# Designing a nanobody against a bacterial DUF1330 domain-containing protein

The site on this bacterial DUF1330 domain-containing protein posed a problem of mixed chemistry. Its largely helical surface carried aromatic rings among acidic and basic side chains, so a binder had to cover nonpolar patches while accommodating charges of both signs.

Target sequence: MAAYFIVDIEVNDPQMYEEYRKLVGPTLERYGGKFLARGGATETIEGDWRPKRLVMLEFEDADQFKRWYYSPEYSEAREIRFKASSARAILVEGIVEGI

Starting nanobody (VHH): QVQLVESGGGMVQPGGSLRLSCAASGFSFRYYVMSWVRRAPGKGPEWVSTIIGPIGTTYYADSVKGRFTISRDNAKNTLYLQMNSLKPEDTALYYCARGGYPPYDLRLYDHWGQGTQVTVSS

Predicted structure:
């Protein structure tokens, strides 16, 4: 079943974050990740959550996400993201077909 | 500069226990796949155990399951392996390694410590 990586990012160094953005796309193409949202506008409907920069990625399954997240290619890019920003991130399992 | 330094090896009798430590530096330790891999005399490397993620999902080779426990202290950047009920066949050089997913694929490991010797004999 599909897996979704959801990241709420606060960018602290925009120039360094842009270098990260140039690197991440090729890694996603290699490992089958697809952007569903990439820093698009958000509107709070309930509660007080106000995401800074929200990214949503779709992978075929959780194993495929892990192959990407822990790959050498993404690990290199991820270190740049850690220096340029702070984030909270989760992996969520998609709907099981027929439920 | 990624560095991995193992300690805690030694000589022990069958049935005994040892705790290995691995001090890590130069990277965001808690976000990496960390493993113990061992190399027995005359044999190739054998994956032993892995811990993934900041909360810590653990994986074990069948040969050590139930006897060994991997853990990490992210505040101290330290990886551990508690080895209980040791057997002569556990005799090996034990390496701390930084790897990828799936954790048993040793080709995905990019940094290795120098190893710490564990010898189990009467």
């Amino acid at each position: 079943m599909a897996a979704y990586f959801i990241v709420d990012i606060e960018v602290n160094d925009p120039q360094m974050y842009e270098e990260y953005r140039k690197l991440v796309g090729p890694t996603l193409e290699r490992y089958g990740g697809k952007f569903l949202a990439r820093g698009g506008a958000t509107e709070t409907i309930e509660g007080d959550w106000r995401p800074k920069r929200l990214v949503m990625l779709e992978f075929e399954d959780a194993d495929q996400f892990k192959r990407w997240y822990y790959s050498p290619e993404y690990s290199e890019a991820r270190e740049i993201r850690f220096k340029a920003s702070s984030a909270r991130a989760i992996l969520v399992e998609g709907i099981v077909e027929g439920i | 500069q990624v560095q991995l330094v193992e300690s805690g090896g030694g000589m022990v009798q069958p049935g005994g226990s040892l705790r290995l430590s691995c001090a890590a530096s130069g990277f965001s330790f808690r976000y990496y796949v960390m493993s113990w891999v061992r190399r027995a005399p005359g044999k190739g490397p054998e994956w032993v155990s892995t811990i993934i993620g900041p909360i810590g999902t653990t994986y074990y080779a069948d040969s050590v399951k139930g006897r060994f426990t991997i853990s990490r202290d992210n505040a101290k950047n330290t990886l551990y392996l508690q080895m209980n009920s040791l057997k002569p066949e556990d005799t090996a050089l034990y390496y701390c390694a930084r790897g990828g997913y799936p954790p048993y694929d040793l080709r995905l490991y990019d940094h290795w410590g120098q190893g710490t010797q564990v010898t189990v004999s009467s």

All structures and outcomes here were predicted by models, and none was tested experimentally. Each variant was built on the best design so far, called the reference, and compared with it. Numbering runs sequentially along each chain, not by an antibody scheme, and residues belong to the binder unless marked as the target's.

## 1. S28T+F29I

The CDR1 edits S28T+F29I ranked about level with the starting design. T28 kept the hydrogen bond to target E79 but lost contact with target F82, and neither residue at 29 steadily touched the target. Gains elsewhere, including a salt bridge from R98 to target E76, may have offset Y101 losing hold of target D63.

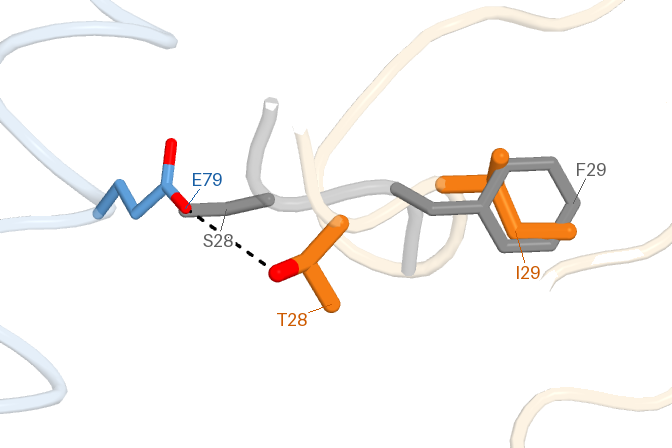
S28T+F29I near target E79, with the old binder laid onto the new pose, old side chains in gray, new ones in orange and target residues in blue. Each close-up shows one of several predicted models, with close polar atoms joined by dashes; only those that persist from model to model count as bonds in the text.

## 2. I52V+P102E

I52V+P102E came out far behind in the prediction. I52 in CDR2 had rested against target Y70, and P102 in CDR3 against target R67. The variant could not be placed reliably, so neither the smaller side chain nor the loss of the rigid proline could be singled out.

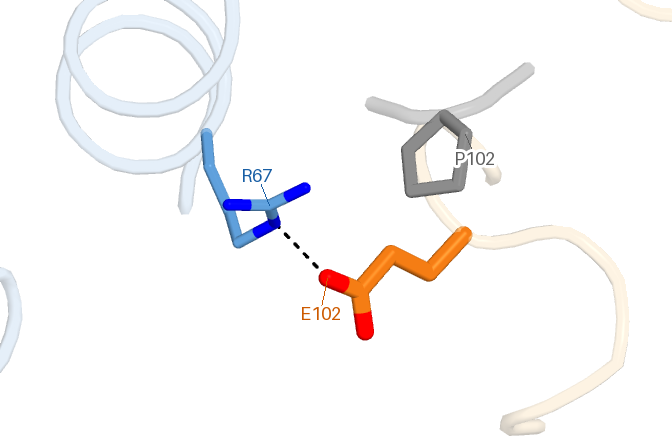
P102E shown with target R67.

## 3. Y101R

Y101R ranked far lower. This CDR3 tyrosine had lain against target D63, K66, R67 and Y70, hydrogen-bonding to the aspartate. Arginine gave no dependable binding pose, plausibly because it replaced a ring with a positive charge beside two basic residues.

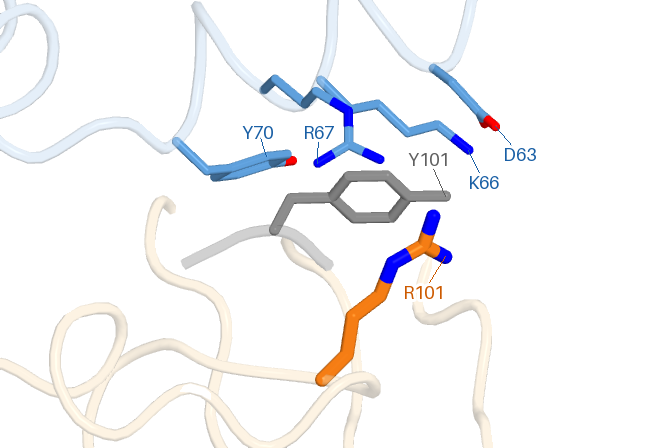
Y101R laid onto the earlier design's pose, with target D63, K66, R67 and Y70.

## 4. I52E

I52E came out ahead and became the reference. Glutamate preserved the packing on target Y70 and also reached target K66, forming a salt bridge that probably explained the gain. New hydrogen bonds joined the backbones of Y31 and G53 to target R78 and Y70, respectively.

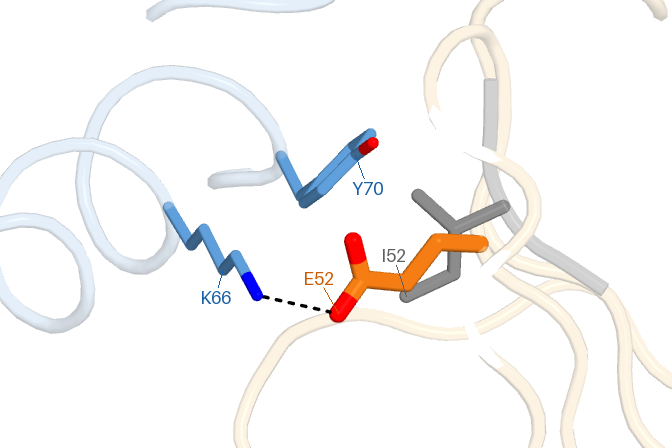
I52E with target K66 and Y70.

## 5. S28D+E52I

With S28D+E52I, the design ranked far lower and had no reliable pose. The reversion removed the salt-bridge partner of target K66. Since the starting design had docked with I52, D28 probably contributed too, by bringing a negative charge to where serine had hydrogen-bonded to target E79.

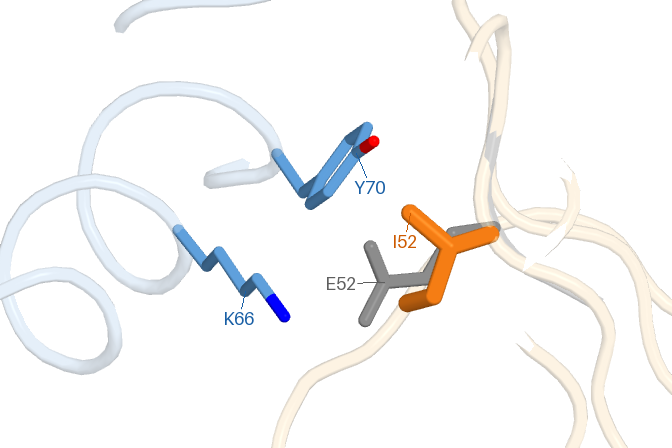
E52I laid onto the earlier design's pose, with target K66 and Y70.

## 6. P54L+Y59R

P54L+Y59R, both in CDR2, left the ranking essentially unchanged. Where proline had only grazed target Y70, L54 packed against target Y69 and Y70 and made a backbone hydrogen bond to the latter. However, R59 put a positive charge near target K66, and Y31 and E52 each lost a contact, so the effects may have cancelled.

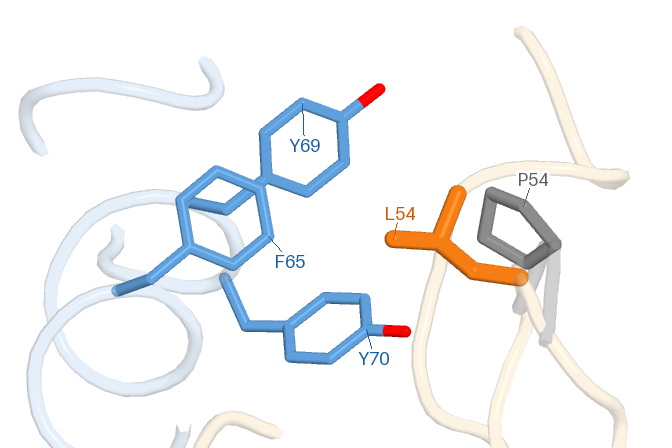
P54L with target F65, Y69 and Y70.

## 7. V33L+L106I

V33L+L106I ranked higher, and both edits were carried forward. L33 in CDR1 sat against target Y70 as valine had, while position 106 in CDR3 made no lasting target contact before or after. Leucine may have filled the space better, but E52 and G53 lost interactions with target Y70, and the contacts did not explain the gain.

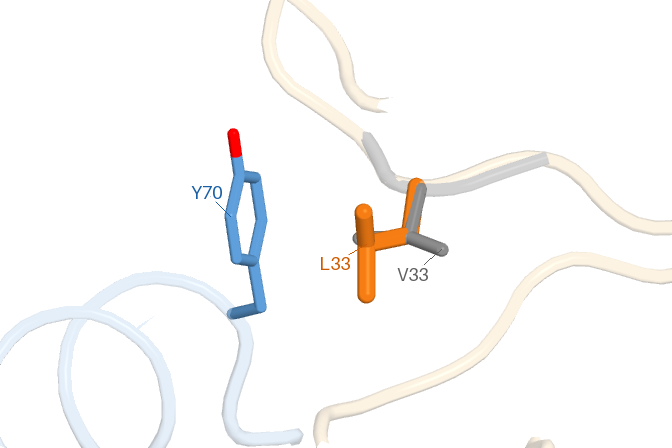
V33L beside target Y70.

## 8. Y32D

Y32D fell far behind the reference. The CDR1 tyrosine had packed against target S75 and E79 and hydrogen-bonded to the glutamate. No trustworthy pose emerged with aspartate, perhaps because it gave up that packing and set one acid near another.

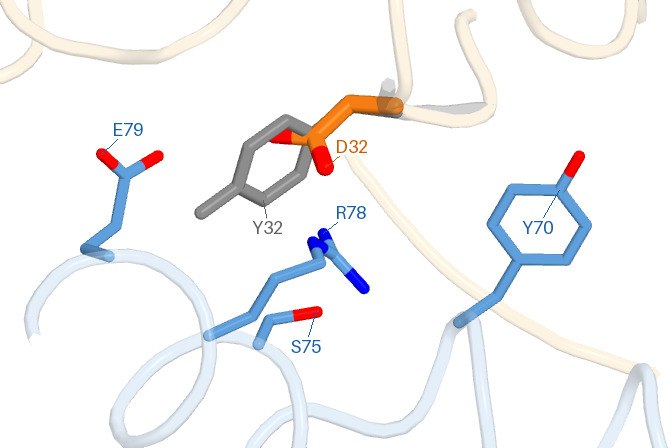
Y32D laid onto the earlier design's pose, with target Y70, S75, R78 and E79.

## 9. Y32D+D110F

Y32D+D110F came out ahead in the prediction and became the reference. D32 formed a salt bridge with target R78, despite lying near target E79. In CDR3, F110 covered target S71, P72 and S75, where aspartate had only brushed the proline.

Only D110F separated this variant from the previous one, so the effect of D32 depended on its context. The new ring probably supplied an anchor that let D32 make its salt bridge, and removing a negative charge may also have helped.

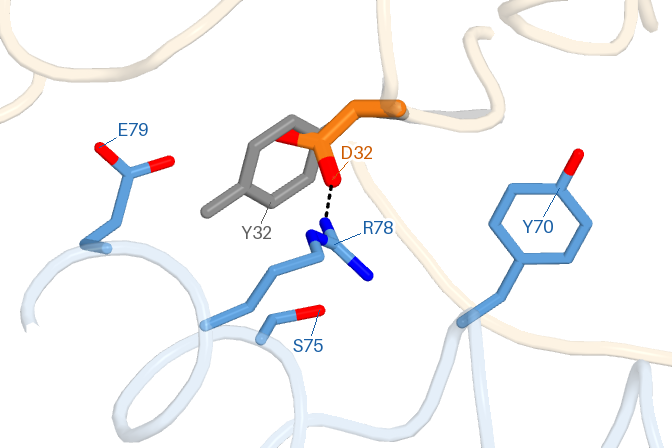
Y32D with target Y70, S75, R78 and E79.

## 10. S28K

S28K ranked about the same as the reference. Lysine kept the backbone hydrogen bond to target E79 and the contact with target F82. It formed no salt bridge, merely trading serine's side-chain hydrogen bond for packing against the glutamate.

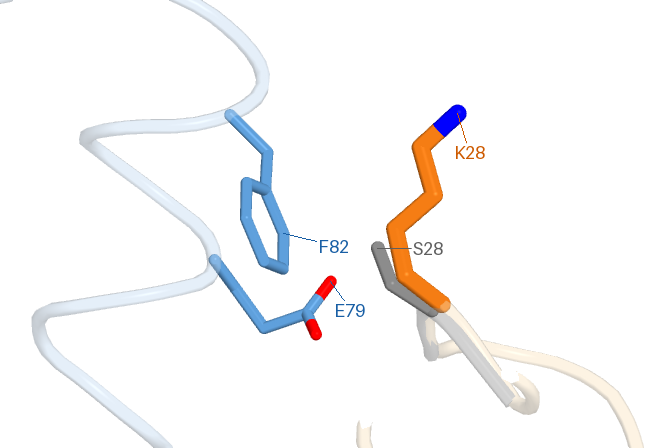
S28K beside target E79 and F82.

## 11. S28T

S28T alone made no appreciable difference to the ranking. Threonine, which shares serine's hydroxyl group, reproduced the hydrogen bonds to target E79 and the packing on target F82. Its extra methyl group apparently added little.

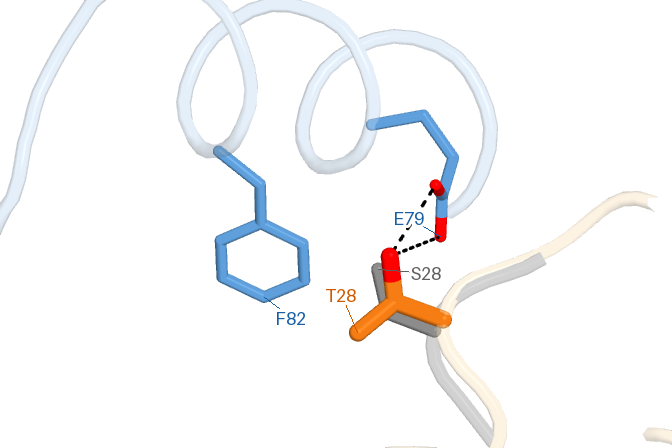
S28T with target E79 and F82.

## 12. F27Y+Y101D

F27Y+Y101D ranked far lower. Position 27 in CDR1 stayed at the fringe of target E79, while D101 still touched target K66 and R67 but lost target D63 and Y70. The missing ring seemed the likelier cause, although the edits were not separated.

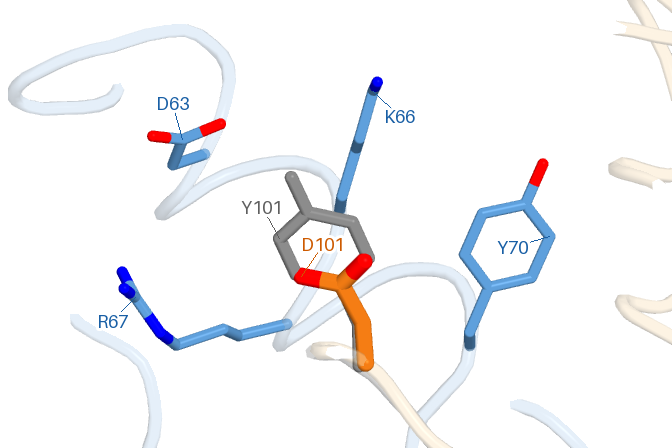
Y101D with target D63, K66, R67 and Y70.

## 13. Y101N

Y101N also came out far behind. Like aspartate, asparagine retained only target K66 and R67, and E52 stopped packing on that lysine. Basic, acidic and neutral polar replacements had now all fared poorly, suggesting that the ring mattered more than charge.

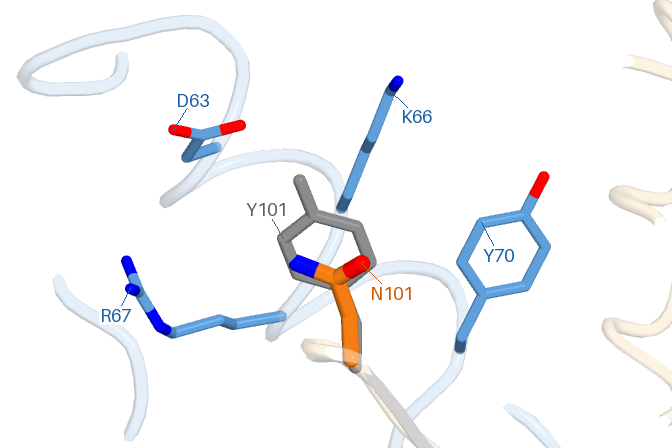
Y101N with target D63, K66, R67 and Y70.

## 14. S28T+D32Y

The S28T+D32Y variant ranked lower. T28 kept serine's contacts, while Y32 packed against target S75, R78 and E79 and made hydrogen bonds, but gave up the salt bridge. F110 also lost target S71. Because S28T alone had been neutral, aspartate appeared to be the better residue at 32 once F110 was present.

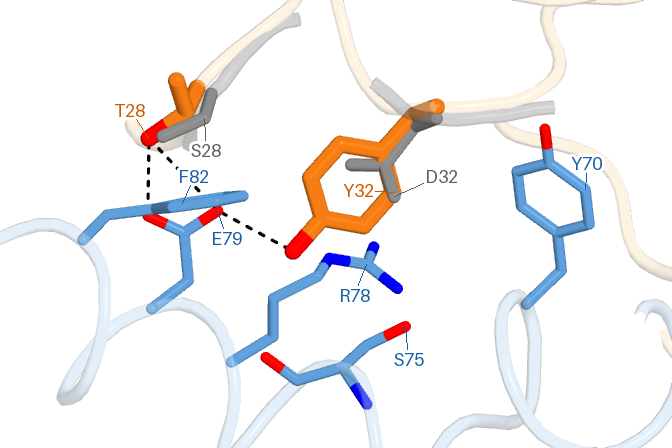
S28T+D32Y with target Y70, S75, R78, E79 and F82.

## 15. Y31N+F110N

Y31N+F110N came out behind the reference. N31 in CDR1 still touched target F82. N110 kept target P72 and hydrogen-bonded to target S75, but lost the ring's broader packing. Reduced nonpolar coverage was a plausible cause, though either edit could have contributed.

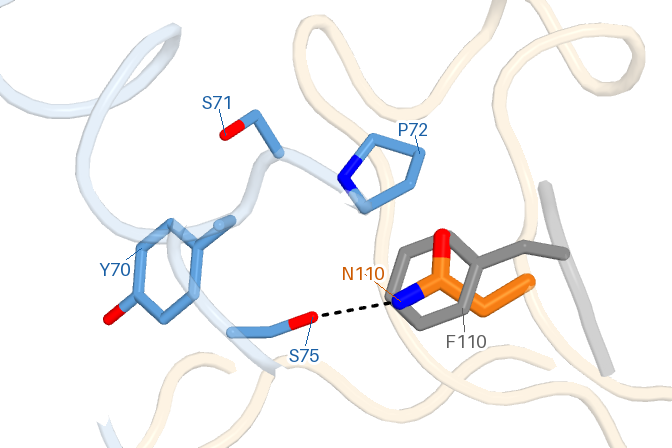
F110N with target Y70, S71, P72 and S75.

## 16. Y101F

Y101F was roughly tied with the reference. Phenylalanine stayed against target D63, K66 and R67, losing the hydrogen bond and the contact with target Y70 at no evident cost. This suggested that the ring, rather than the hydroxyl, did most of tyrosine's work.

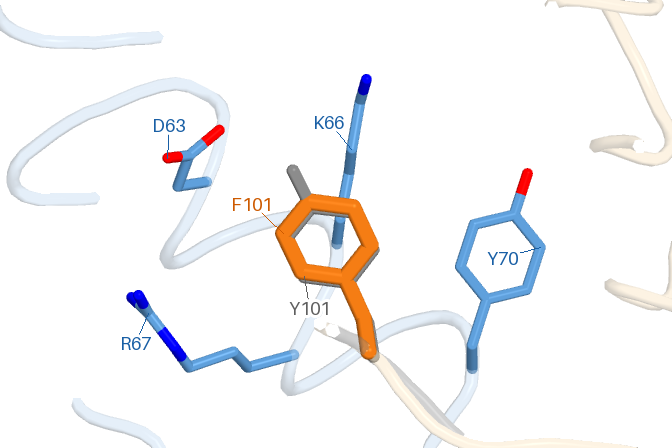
Y101F with target D63, K66, R67 and Y70.

## 17. Y31P+E52D

Y31P+E52D ranked far lower. P31 still met target F82, but D52 lost the salt bridge to target K66 and scarcely reached target Y70. Aspartate, one carbon shorter than glutamate, probably could not span the gap, although proline may also have strained CDR1.

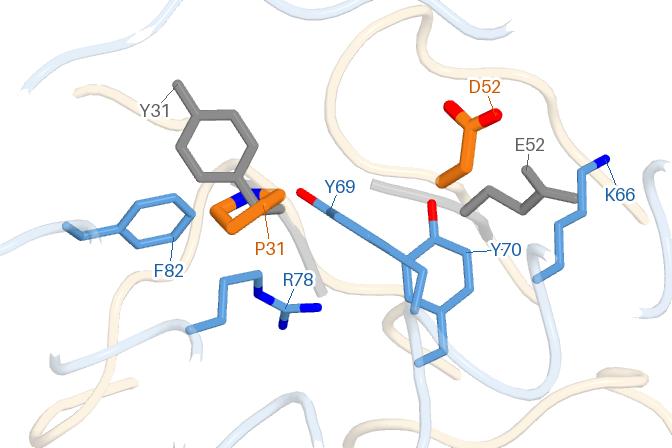
Y31P+E52D with target K66, Y69, Y70, R78 and F82.

## The resulting design

Variant 9 was the best overall, carrying Y32D+V33L+I52E+L106I+D110F relative to the start. It ranked far higher than the starting design, and its interface was predicted with confidence.

Final sequence: QVQLVESGGGMVQPGGSLRLSCAASGFSFRYDLMSWVRRAPGKGPEWVSTIEGPIGTTYYADSVKGRFTISRDNAKNTLYLQMNSLKPEDTALYYCARGGYPPYDIRLYFHWGQGTQVTVSS

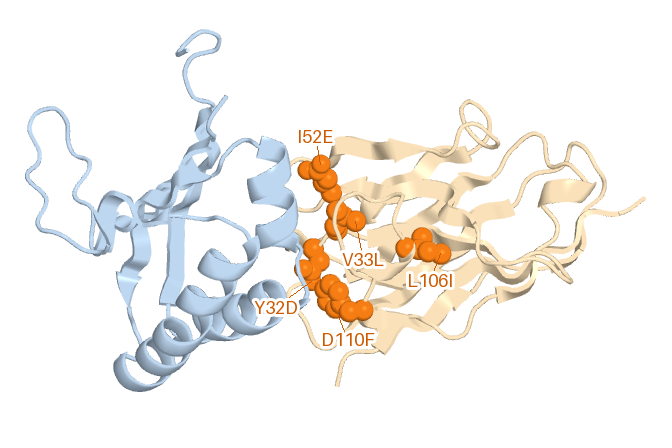
The whole final complex, with the target in pale blue, the binder in pale orange and side chains that differ from the start as orange spheres.

## What the target wanted from a binder

The predictions favored two aromatic anchors in CDR3: tyrosine or phenylalanine at 101, against target D63, K66 and R67, and phenylalanine at 110, over target S71, P72 and S75. They also favored acids that reached the target's basic residues: glutamate at 52 for target K66 and, when accompanied by F110, aspartate at 32 for target R78.

Around these, L33 covered target Y70, though its benefit was never separated from that of I106. Y31 lay against target F82, and R98 paired with target E79. Position 28 accepted serine, threonine or lysine about equally.

The predictions argued against replacing the ring at 101 with a charged or small polar side chain, and against introducing D32 while D110 remained. With less certainty, because the evidence came from paired edits, they also disfavored an acid at 28, a shorter side chain at 52 and a small polar residue at 110.